The binder covered a stretch of loops and neighbouring helices on an HAD-IA family hydrolase from Actinomycetes. This surface mixed positively charged arginines with threonines, exposed backbone groups and small hydrophobic patches.

Target sequence: MEFEADAALFDVNGTLLRFGRALPGAVDLVSALPKHRWAIVTTALAAGTSPRLAAQGFPLPDVVIGGEDVTVGKPDPEGYLLAASRLGVDPARCVVFEDTVRGVSAGRAAGATVVAIATTRPAAQLSRADAVVDSLTGIRIEVTLAGSLLVRTSP

The starting design was a 65-residue minibinder: GFNLNLNVGTEPEFYEELDLLEDHFYRNVDKLAISEQPTIEKYEKIFEDFISDYEKLLEAYEAAQ

A model of the two together, with the target as the first chain:
């Protein structure tokens, strides 16, 4: 699957980290992104999550949305919509990376393209996503000459 | 606080409840991390509670099959 986006929005637990450790390919994937072209959206606390990411070698994006920033958690799209708003991009031009059914539902409800990572759930449970991959190592994101993101997922 | 729902007879019901259990777990980890006294013993208690709840959830799901 290949498509363009204006920003990438990442879940954390089960997507970038699992039990406090970076998942394969996660640091490399987000390290290639300009700080204003990606965000974090977690139901956990941004204040606790940001240091945990930094300890694993992650750069931090300009926008980190935690459970303390929203009134309704996933599967409600509020967190993803807030992230898109703070980045100044149309949520329909965002790609969401998620590992749970509730997270996939939140990204879809926001109107984003959803790529699911089958780290913690069977791939069959994630079929409402636009694409499902086994790990972030199956994803490439390149910054185009026009300044958008070109996203490729390997089957 | 968290009330584990053991009425999980289908795979979607199981994973819906697991999503909620994991959210509760990660919120507690982050709350502890920013608290005044984040001791190893407190982290261990959070992990032990998560494992215990997960085992109850899995047992309930398997019993319903």
């Amino acid at each position: 699957m290949e498509f363009e986006a204006d920003a990438a929005l990442f879940d954390v637990n089960g997507t970038l980290l699992r039990f406090g450790r970076a998942l394969p390919g996660a640091v490399d994937l987000v390290s290639a992104l300009p700080k204003h072209r990606w965000a974090i959206v977690t139901t956990a606390l941004a204040a606790g999550t940001s240091p945990r990411l930094a300890a694993q070698g992650f750069p931090l994006p300009d926008v980190v949305i935690g459970g303390e920033d929203v009134t309704v958690g996933k599967p409600d799209p509020e967190g993803y919509l807030l992230a898109a708003s703070r980045l100044g991009v149309d949520p329909a031009r965002c790609v969401v990376f998620e590992d749970t059914v509730r997270g996939v539902s939140a990204g879809r409800a926001a109107g984003a393209t959803v790529v699911a990572i089958a780290t913690t759930r069977p791939a069959a449970q994630l079929s409402r996503a636009d694409a499902v991959v086994d790990s972030l190592t199956g994803i490439r994101i390149e910054v185009t000459l026009a300044g958008s993101l070109l996203v490729r997922t390997s089957p | 606080g968290f009330n584990l729902n053991l009425n999980v007879g289908t795979e979607p019901e199981f994973y819906e409840e697991l999503d909620l259990l994991e959210d509760h777990f990660y919120r507690n980890v982050d709350k502890l991390a920013i608290s005044e006294q984040p001791t190893i013993e407190k982290y261990e208690k959070i992990f032990e509670d998560f494992i215990s709840d997960y085992e109850k959830l899995l047992e309930a799901y398997e019993a319903a099959q």

Its first helix lay across this surface, running from the target's Gln125, past Arg121 and Arg102, to Leu45 and Ala47, while its second helix reached the target's Phe19. Every structure and every effect on binding described here came from a computer model's assessment of the interface, and none was measured. Each variant was built on the best design so far, the current lead, and compared with it.

Asp19Ser, in the binder's first helix, came out far behind in the prediction. The aspartate had rested against the target's Thr100 and Arg102, hydrogen bonded to the Arg102 backbone and formed a salt bridge with Arg121. With serine, the model could not place the binder reliably. A short, neutral side chain was probably a poor partner for a site flanked by arginines.

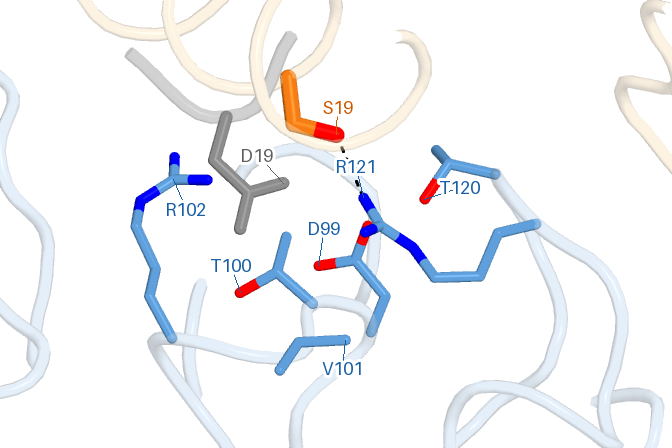
Asp19Ser near the target's Thr100, Arg102 and Arg121, with the old side chain in gray, the new one in orange and target residues in blue. Only one of the repeated predictions is pictured each time, with dashes for its possible hydrogen bonds; some don't hold up in repeat predictions, and the text doesn't count them.

Asp30Glu, further along that helix, also came out far behind. Asp30 had nestled against the target's Leu45 and Gly48, with hydrogen bonds to the Leu45 backbone and to Thr49 and a salt bridge to Arg52. Glutamate preserved the charge, yet the binding arrangement became uncertain, suggesting that this snug site had no room for an extra methylene group.

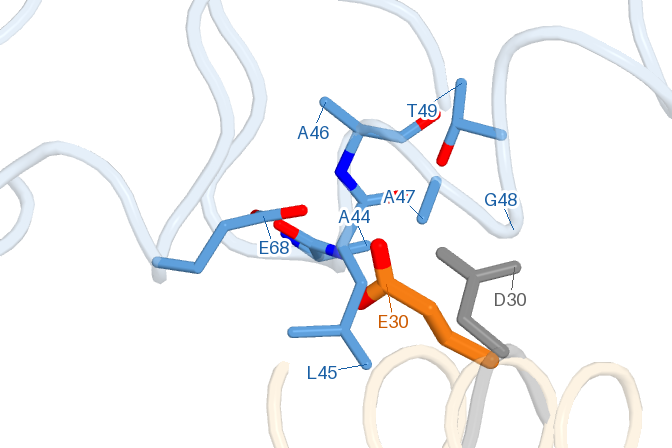
Asp30Glu, laid onto the earlier design's pose, near the target's Leu45, Gly48 and Thr49.

With Glu22Pro, the prediction put the variant far behind the current lead. The glutamate had formed a salt bridge with the target's Arg121, and no dependable complex emerged after the substitution. Proline removed the charge and, lacking a backbone amide hydrogen, may also have distorted the main binding helix.

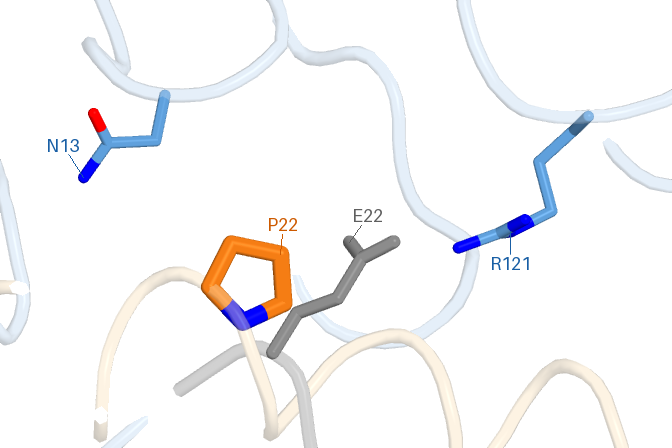
Glu22Pro with the target's Asn13 and Arg121.

Glu48Lys, in the second helix, fell far behind as well. Glu48 had made no lasting contact with the target, so contacts did not explain why the binder's placement became uncertain. The charge reversal might have disturbed the binder's own fold or weakened its attraction to an arginine-rich surface.

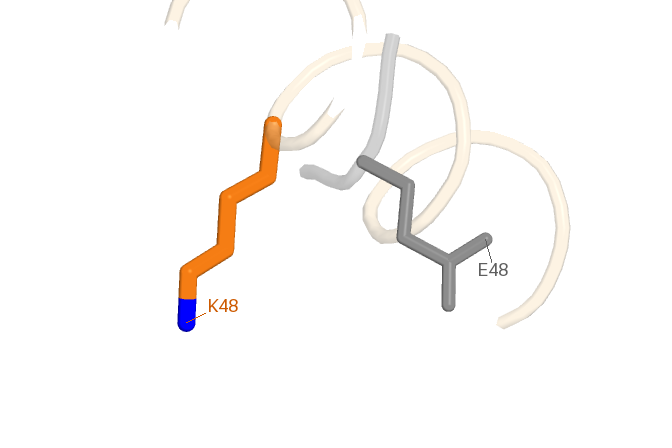
Glu48Lys, laid onto the earlier design's pose, with no target residue close enough to be drawn.

Next door, Phe47Asn came out behind in the prediction. The phenylalanine had only grazed the target's Phe19, and asparagine made no persistent contact, although the binder's Asp23 settled closer against the target's Thr43. Since so little direct contact was lost, the ring may have mattered more for holding the binder's helices together.

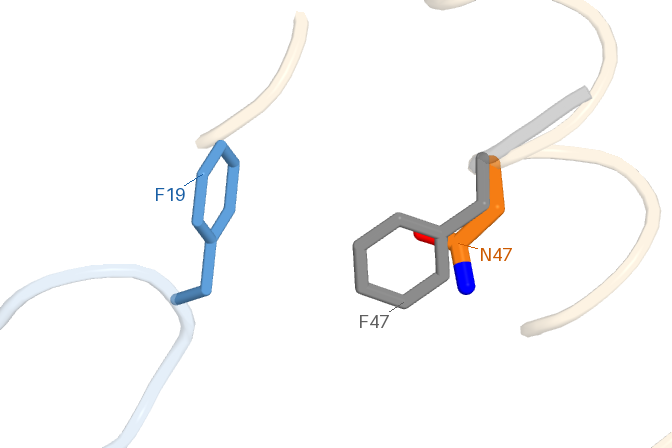
Phe47Asn beside the target's Phe19.

The Arg27Pro variant ended far behind the current lead. Arg27, in the first helix, had hydrogen bonded to the backbone of the target's Thr43, and with proline the model found no convincing way to dock the binder. Loss of that bond and a kink in the helix were both plausible causes.

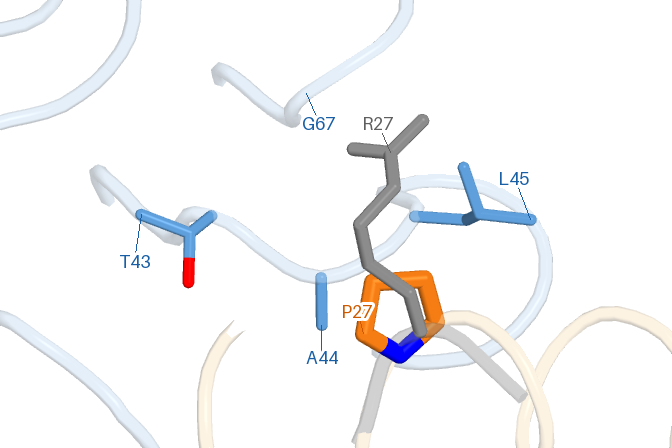
Arg27Pro near the target's Thr43, Ala44 and Leu45.

Tyr26Phe came out far behind in the prediction. Both rings lay against the target's Asn13, and the only contact lost was a distant one, between the binder's Glu16 and the target's Arg102. That hardly accounted for the size of the drop, but the substitution removed only a hydroxyl, which pointed to a role for that polar group.

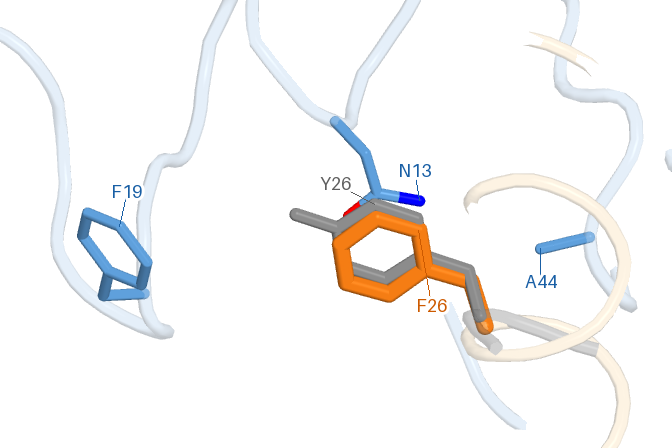
Tyr26Phe among the target's Asn13, Phe19 and Ala44.

Glu16Asp, earlier in the first helix, came out ahead in the prediction. Glutamate had both leaned on the target's Arg102 and formed a salt bridge with it, whereas aspartate kept only the salt bridge. No contact was added, so the reason was unclear, though a shorter acid has less flexibility to lose on pairing. This variant became the current lead.

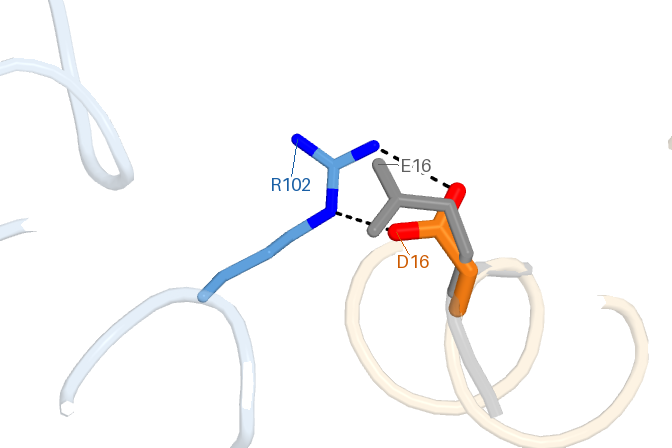
Glu16Asp beside the target's Arg102.

Phe50Leu left the design far behind that new lead. From the second helix, Phe50 had pressed against the target's Phe19, and with leucine the predicted complex was unreliable. Leucine is hydrophobic too, but it presumably could not replace the broad, flat face of an aromatic ring.

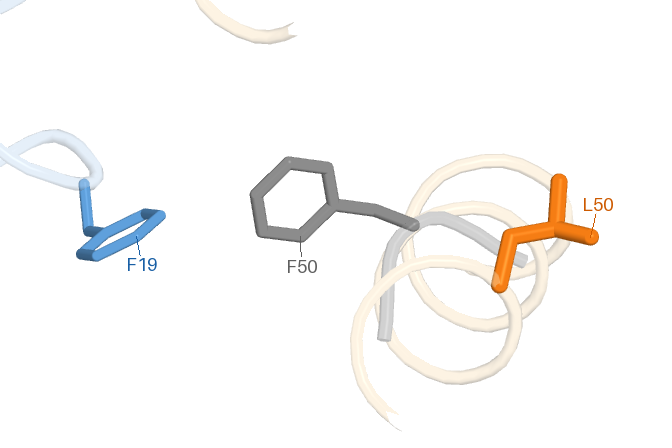
Phe50Leu, laid onto the earlier design's pose, beside the target's Phe19.

Asp16Gly came out behind in the prediction. The salt bridge to the target's Arg102 gave way to a hydrogen bond from the binder's backbone to the same arginine. That was apparently too little to replace the charge pairing, and glycine also tends to loosen a helix.

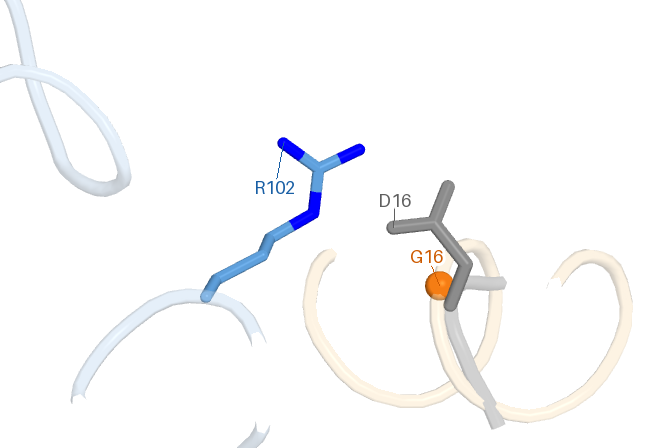
Asp16Gly next to the target's Arg102.

At the same position, Asp16Trp finished far behind. Tryptophan gave up the salt bridge and spread over the target's Pro75, Val101 and Arg102, while the binder's Asp23 picked up a salt bridge to Arg102. Touching more of the target did not help, perhaps because this spot suited a compact acid better than a bulky ring.

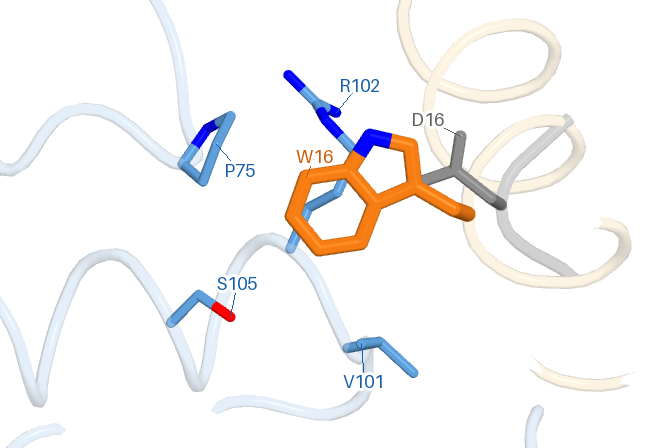
Asp16Trp near the target's Pro75, Val101 and Arg102.

The prediction placed Asp23Asn, midway along the first helix, far behind the current lead. Asparagine retained the hydrogen bond to the target's Thr43, but the binder's Asp19 lost its bond to the backbone of the target's Arg102. Because the two side chains are nearly the same shape, the result suggested that the negative charge mattered beyond the local hydrogen bond.

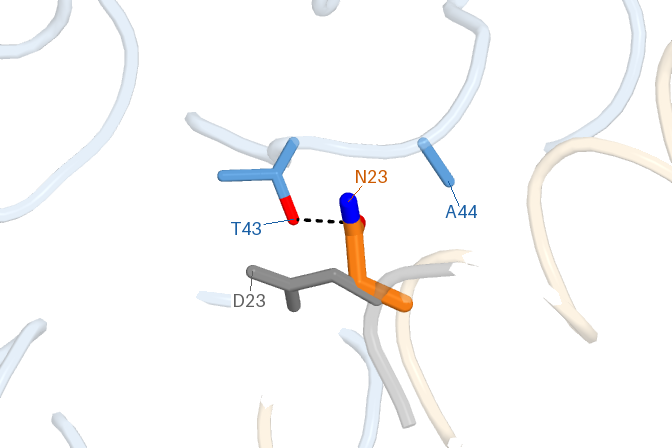
Asp23Asn with the target's Thr43 and Ala44.

Asp23Phe likewise came out far behind. Phenylalanine could offer neither a charge nor the side-chain hydrogen bond to the target's Thr43, and the model no longer settled on a trustworthy complex. This fitted the idea that position 23 needed an acid, with bulk as a possible further penalty.

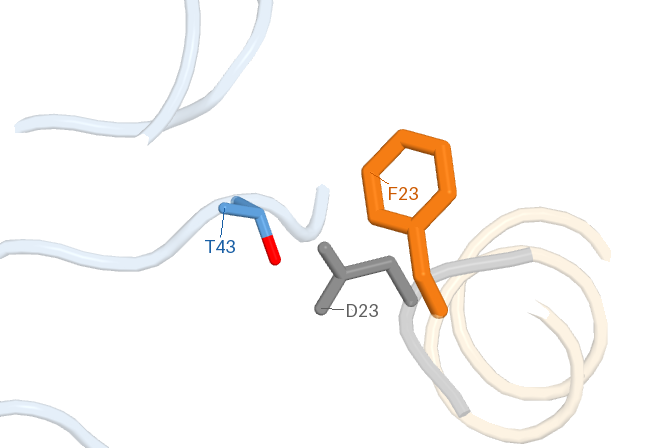
Asp23Phe beside the target's Thr43.

Asp19Glu came out ahead in the prediction. Glutamate stayed against the target's Thr100, hydrogen bonded to the backbone of Val101 instead of Arg102, and formed salt bridges with Arg102 as well as Arg121. Its extra reach probably let it serve both arginines, which serine could not have done.

The surrounding contacts shifted too. The binder's Asp16 switched its salt bridge from Arg102 to Arg121, Glu22 paired with the target's Arg18, and Pro12 met the target's Gln125, while Tyr15 left Gln125 and Leu18 left Arg121. Glu19 was carried forward with Asp16 in the current lead.

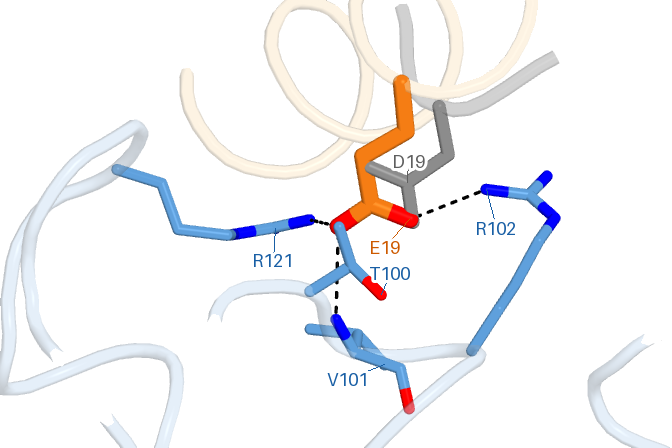
Asp19Glu among the target's Thr100, Val101, Arg102 and Arg121.

Ala33Ile, near the far end of the first helix, moved ahead of that lead in the prediction. Alanine had made no sustained contact, whereas isoleucine fitted against the target's Gly48, Pro51 and Arg52. The binder's Asp30 also drew against the target's Thr49 and gained a hydrogen bond to its backbone. The larger hydrophobic side chain seemed to cover unused surface and steady the neighbouring polar network, and it joined the current lead.

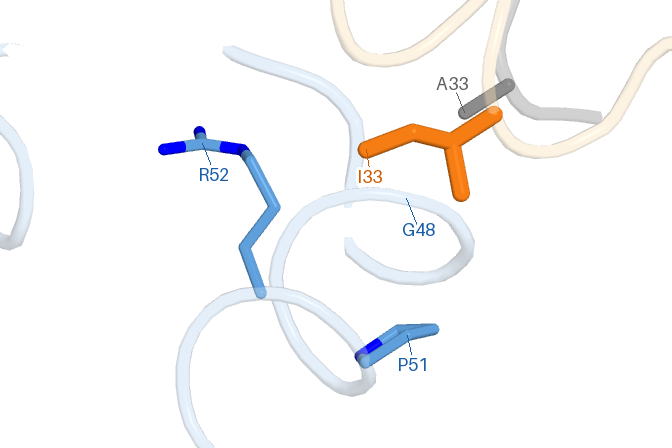
Ala33Ile against the target's Gly48, Pro51 and Arg52.

Phe25Tyr came out about level in the prediction. Either ring reached from the first helix to the target's Phe19, although in the variant the binder's Ile33 lost touch with the target's Pro51. The added hydroxyl appeared to be tolerated without contributing anything, and the current lead kept phenylalanine.

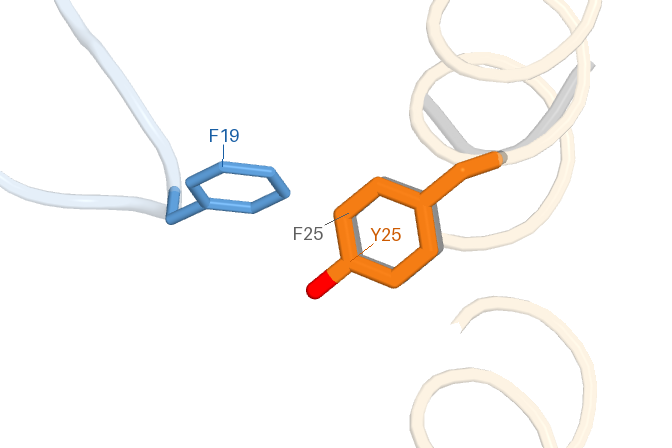
Phe25Tyr next to the target's Phe19.

Tyr26Gln fell behind the current lead. By this stage, Tyr26 lay against the target's Asn13 and Phe19 and hydrogen bonded to the Phe19 backbone. Glutamine touched Asn13 and Arg52 but abandoned Phe19, and the binder's Asp30 lost its hydrogen bonds to the target's Thr49. The binder's Glu19 also traded its bond to the Val101 backbone for one to Thr100 and leaned on Arg102. Polarity without the ring was apparently insufficient.

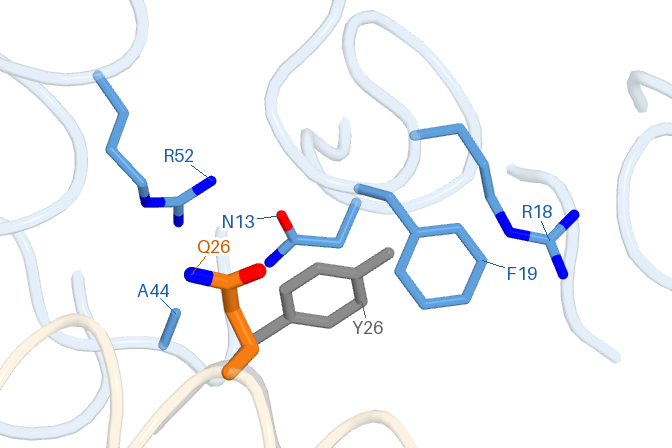
Tyr26Gln among the target's Asn13, Phe19 and Arg52.

Tyr26Thr also came out behind in the prediction. Threonine reached only the target's Asn13. Glu19 rearranged as it had with glutamine and the backbone of the binder's Tyr15 bonded to Arg121, but Asp23 lost its hydrogen bond to Thr43 and Asp30 lost its bond to the Thr49 backbone. Taken with the phenylalanine and glutamine variants, this suggested that position 26 needed both the ring and the hydroxyl at its tip.

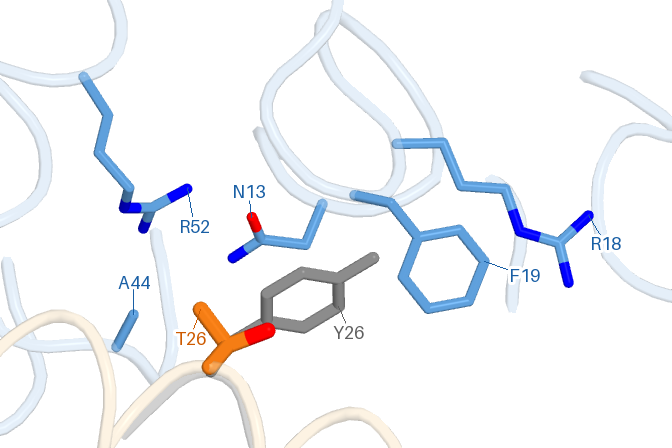
Tyr26Thr near the target's Asn13 and Phe19.

For Asp16Met, the prediction put the variant behind. In the current lead, Asp16 formed a salt bridge with the target's Arg121 and used its own backbone to hydrogen bond to Arg102. Methionine replaced these with nonpolar contact against Val101 and Arg102. The binder's Tyr15 shifted from Thr120 to Gln125 and Glu19 leaned on Arg102, while Glu22 lost its salt bridge to Arg18. As with glycine and tryptophan, giving up the acid was the likely cost.

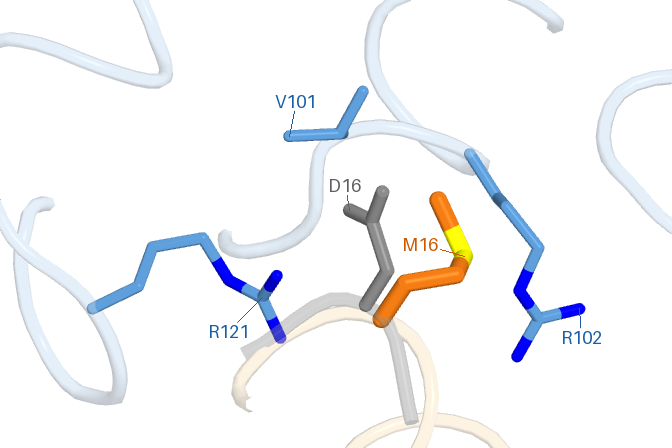
Asp16Met near the target's Val101, Arg102 and Arg121.

The best design overall combined Glu16Asp, Asp19Glu and Ala33Ile. It came out far ahead of the starting design in the prediction, with a confidently modelled interface.

Final sequence: GFNLNLNVGTEPEFYDELELLEDHFYRNVDKLIISEQPTIEKYEKIFEDFISDYEKLLEAYEAAQ

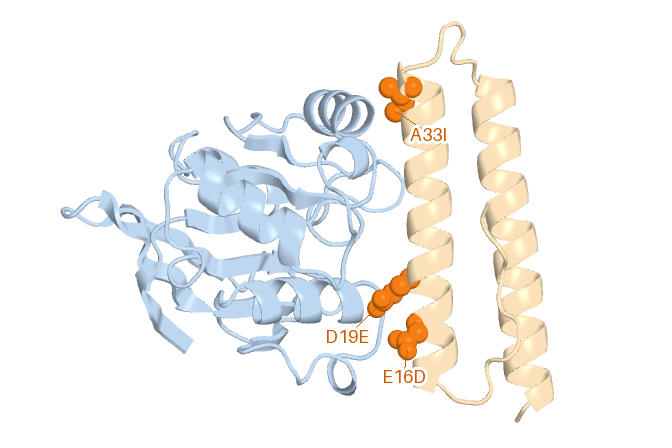
The whole final complex, with the target in pale blue, the binder in pale orange and the side chains that differ from the start as orange spheres.

For this target, the predictions favored a continuous helix presenting acidic side chains, each of a suitable length. These were aspartate at binder position 16 and glutamate at 19 for the target's Arg102 and Arg121, aspartate at 23 for Thr43, and aspartate at 30 for the tight site around Leu45, Thr49 and Arg52. Glu22 and Arg27 added polar contacts with the target's Arg18 and the Thr43 backbone, though each was tested only against proline.

Around the target's Phe19, the predictions favored aromatic rings: tyrosine specifically at binder position 26, phenylalanine or tyrosine at 25, and phenylalanine at 50, with Phe47 retained nearby. Isoleucine at 33 suited the patch at the target's Gly48, Pro51 and Arg52. The substitutions predicted to be worth avoiding were those that put proline in the binding helix, neutralized its interface acids, lengthened Asp30, removed the aromatic rings or the Tyr26 hydroxyl, or reversed the charge of Glu48.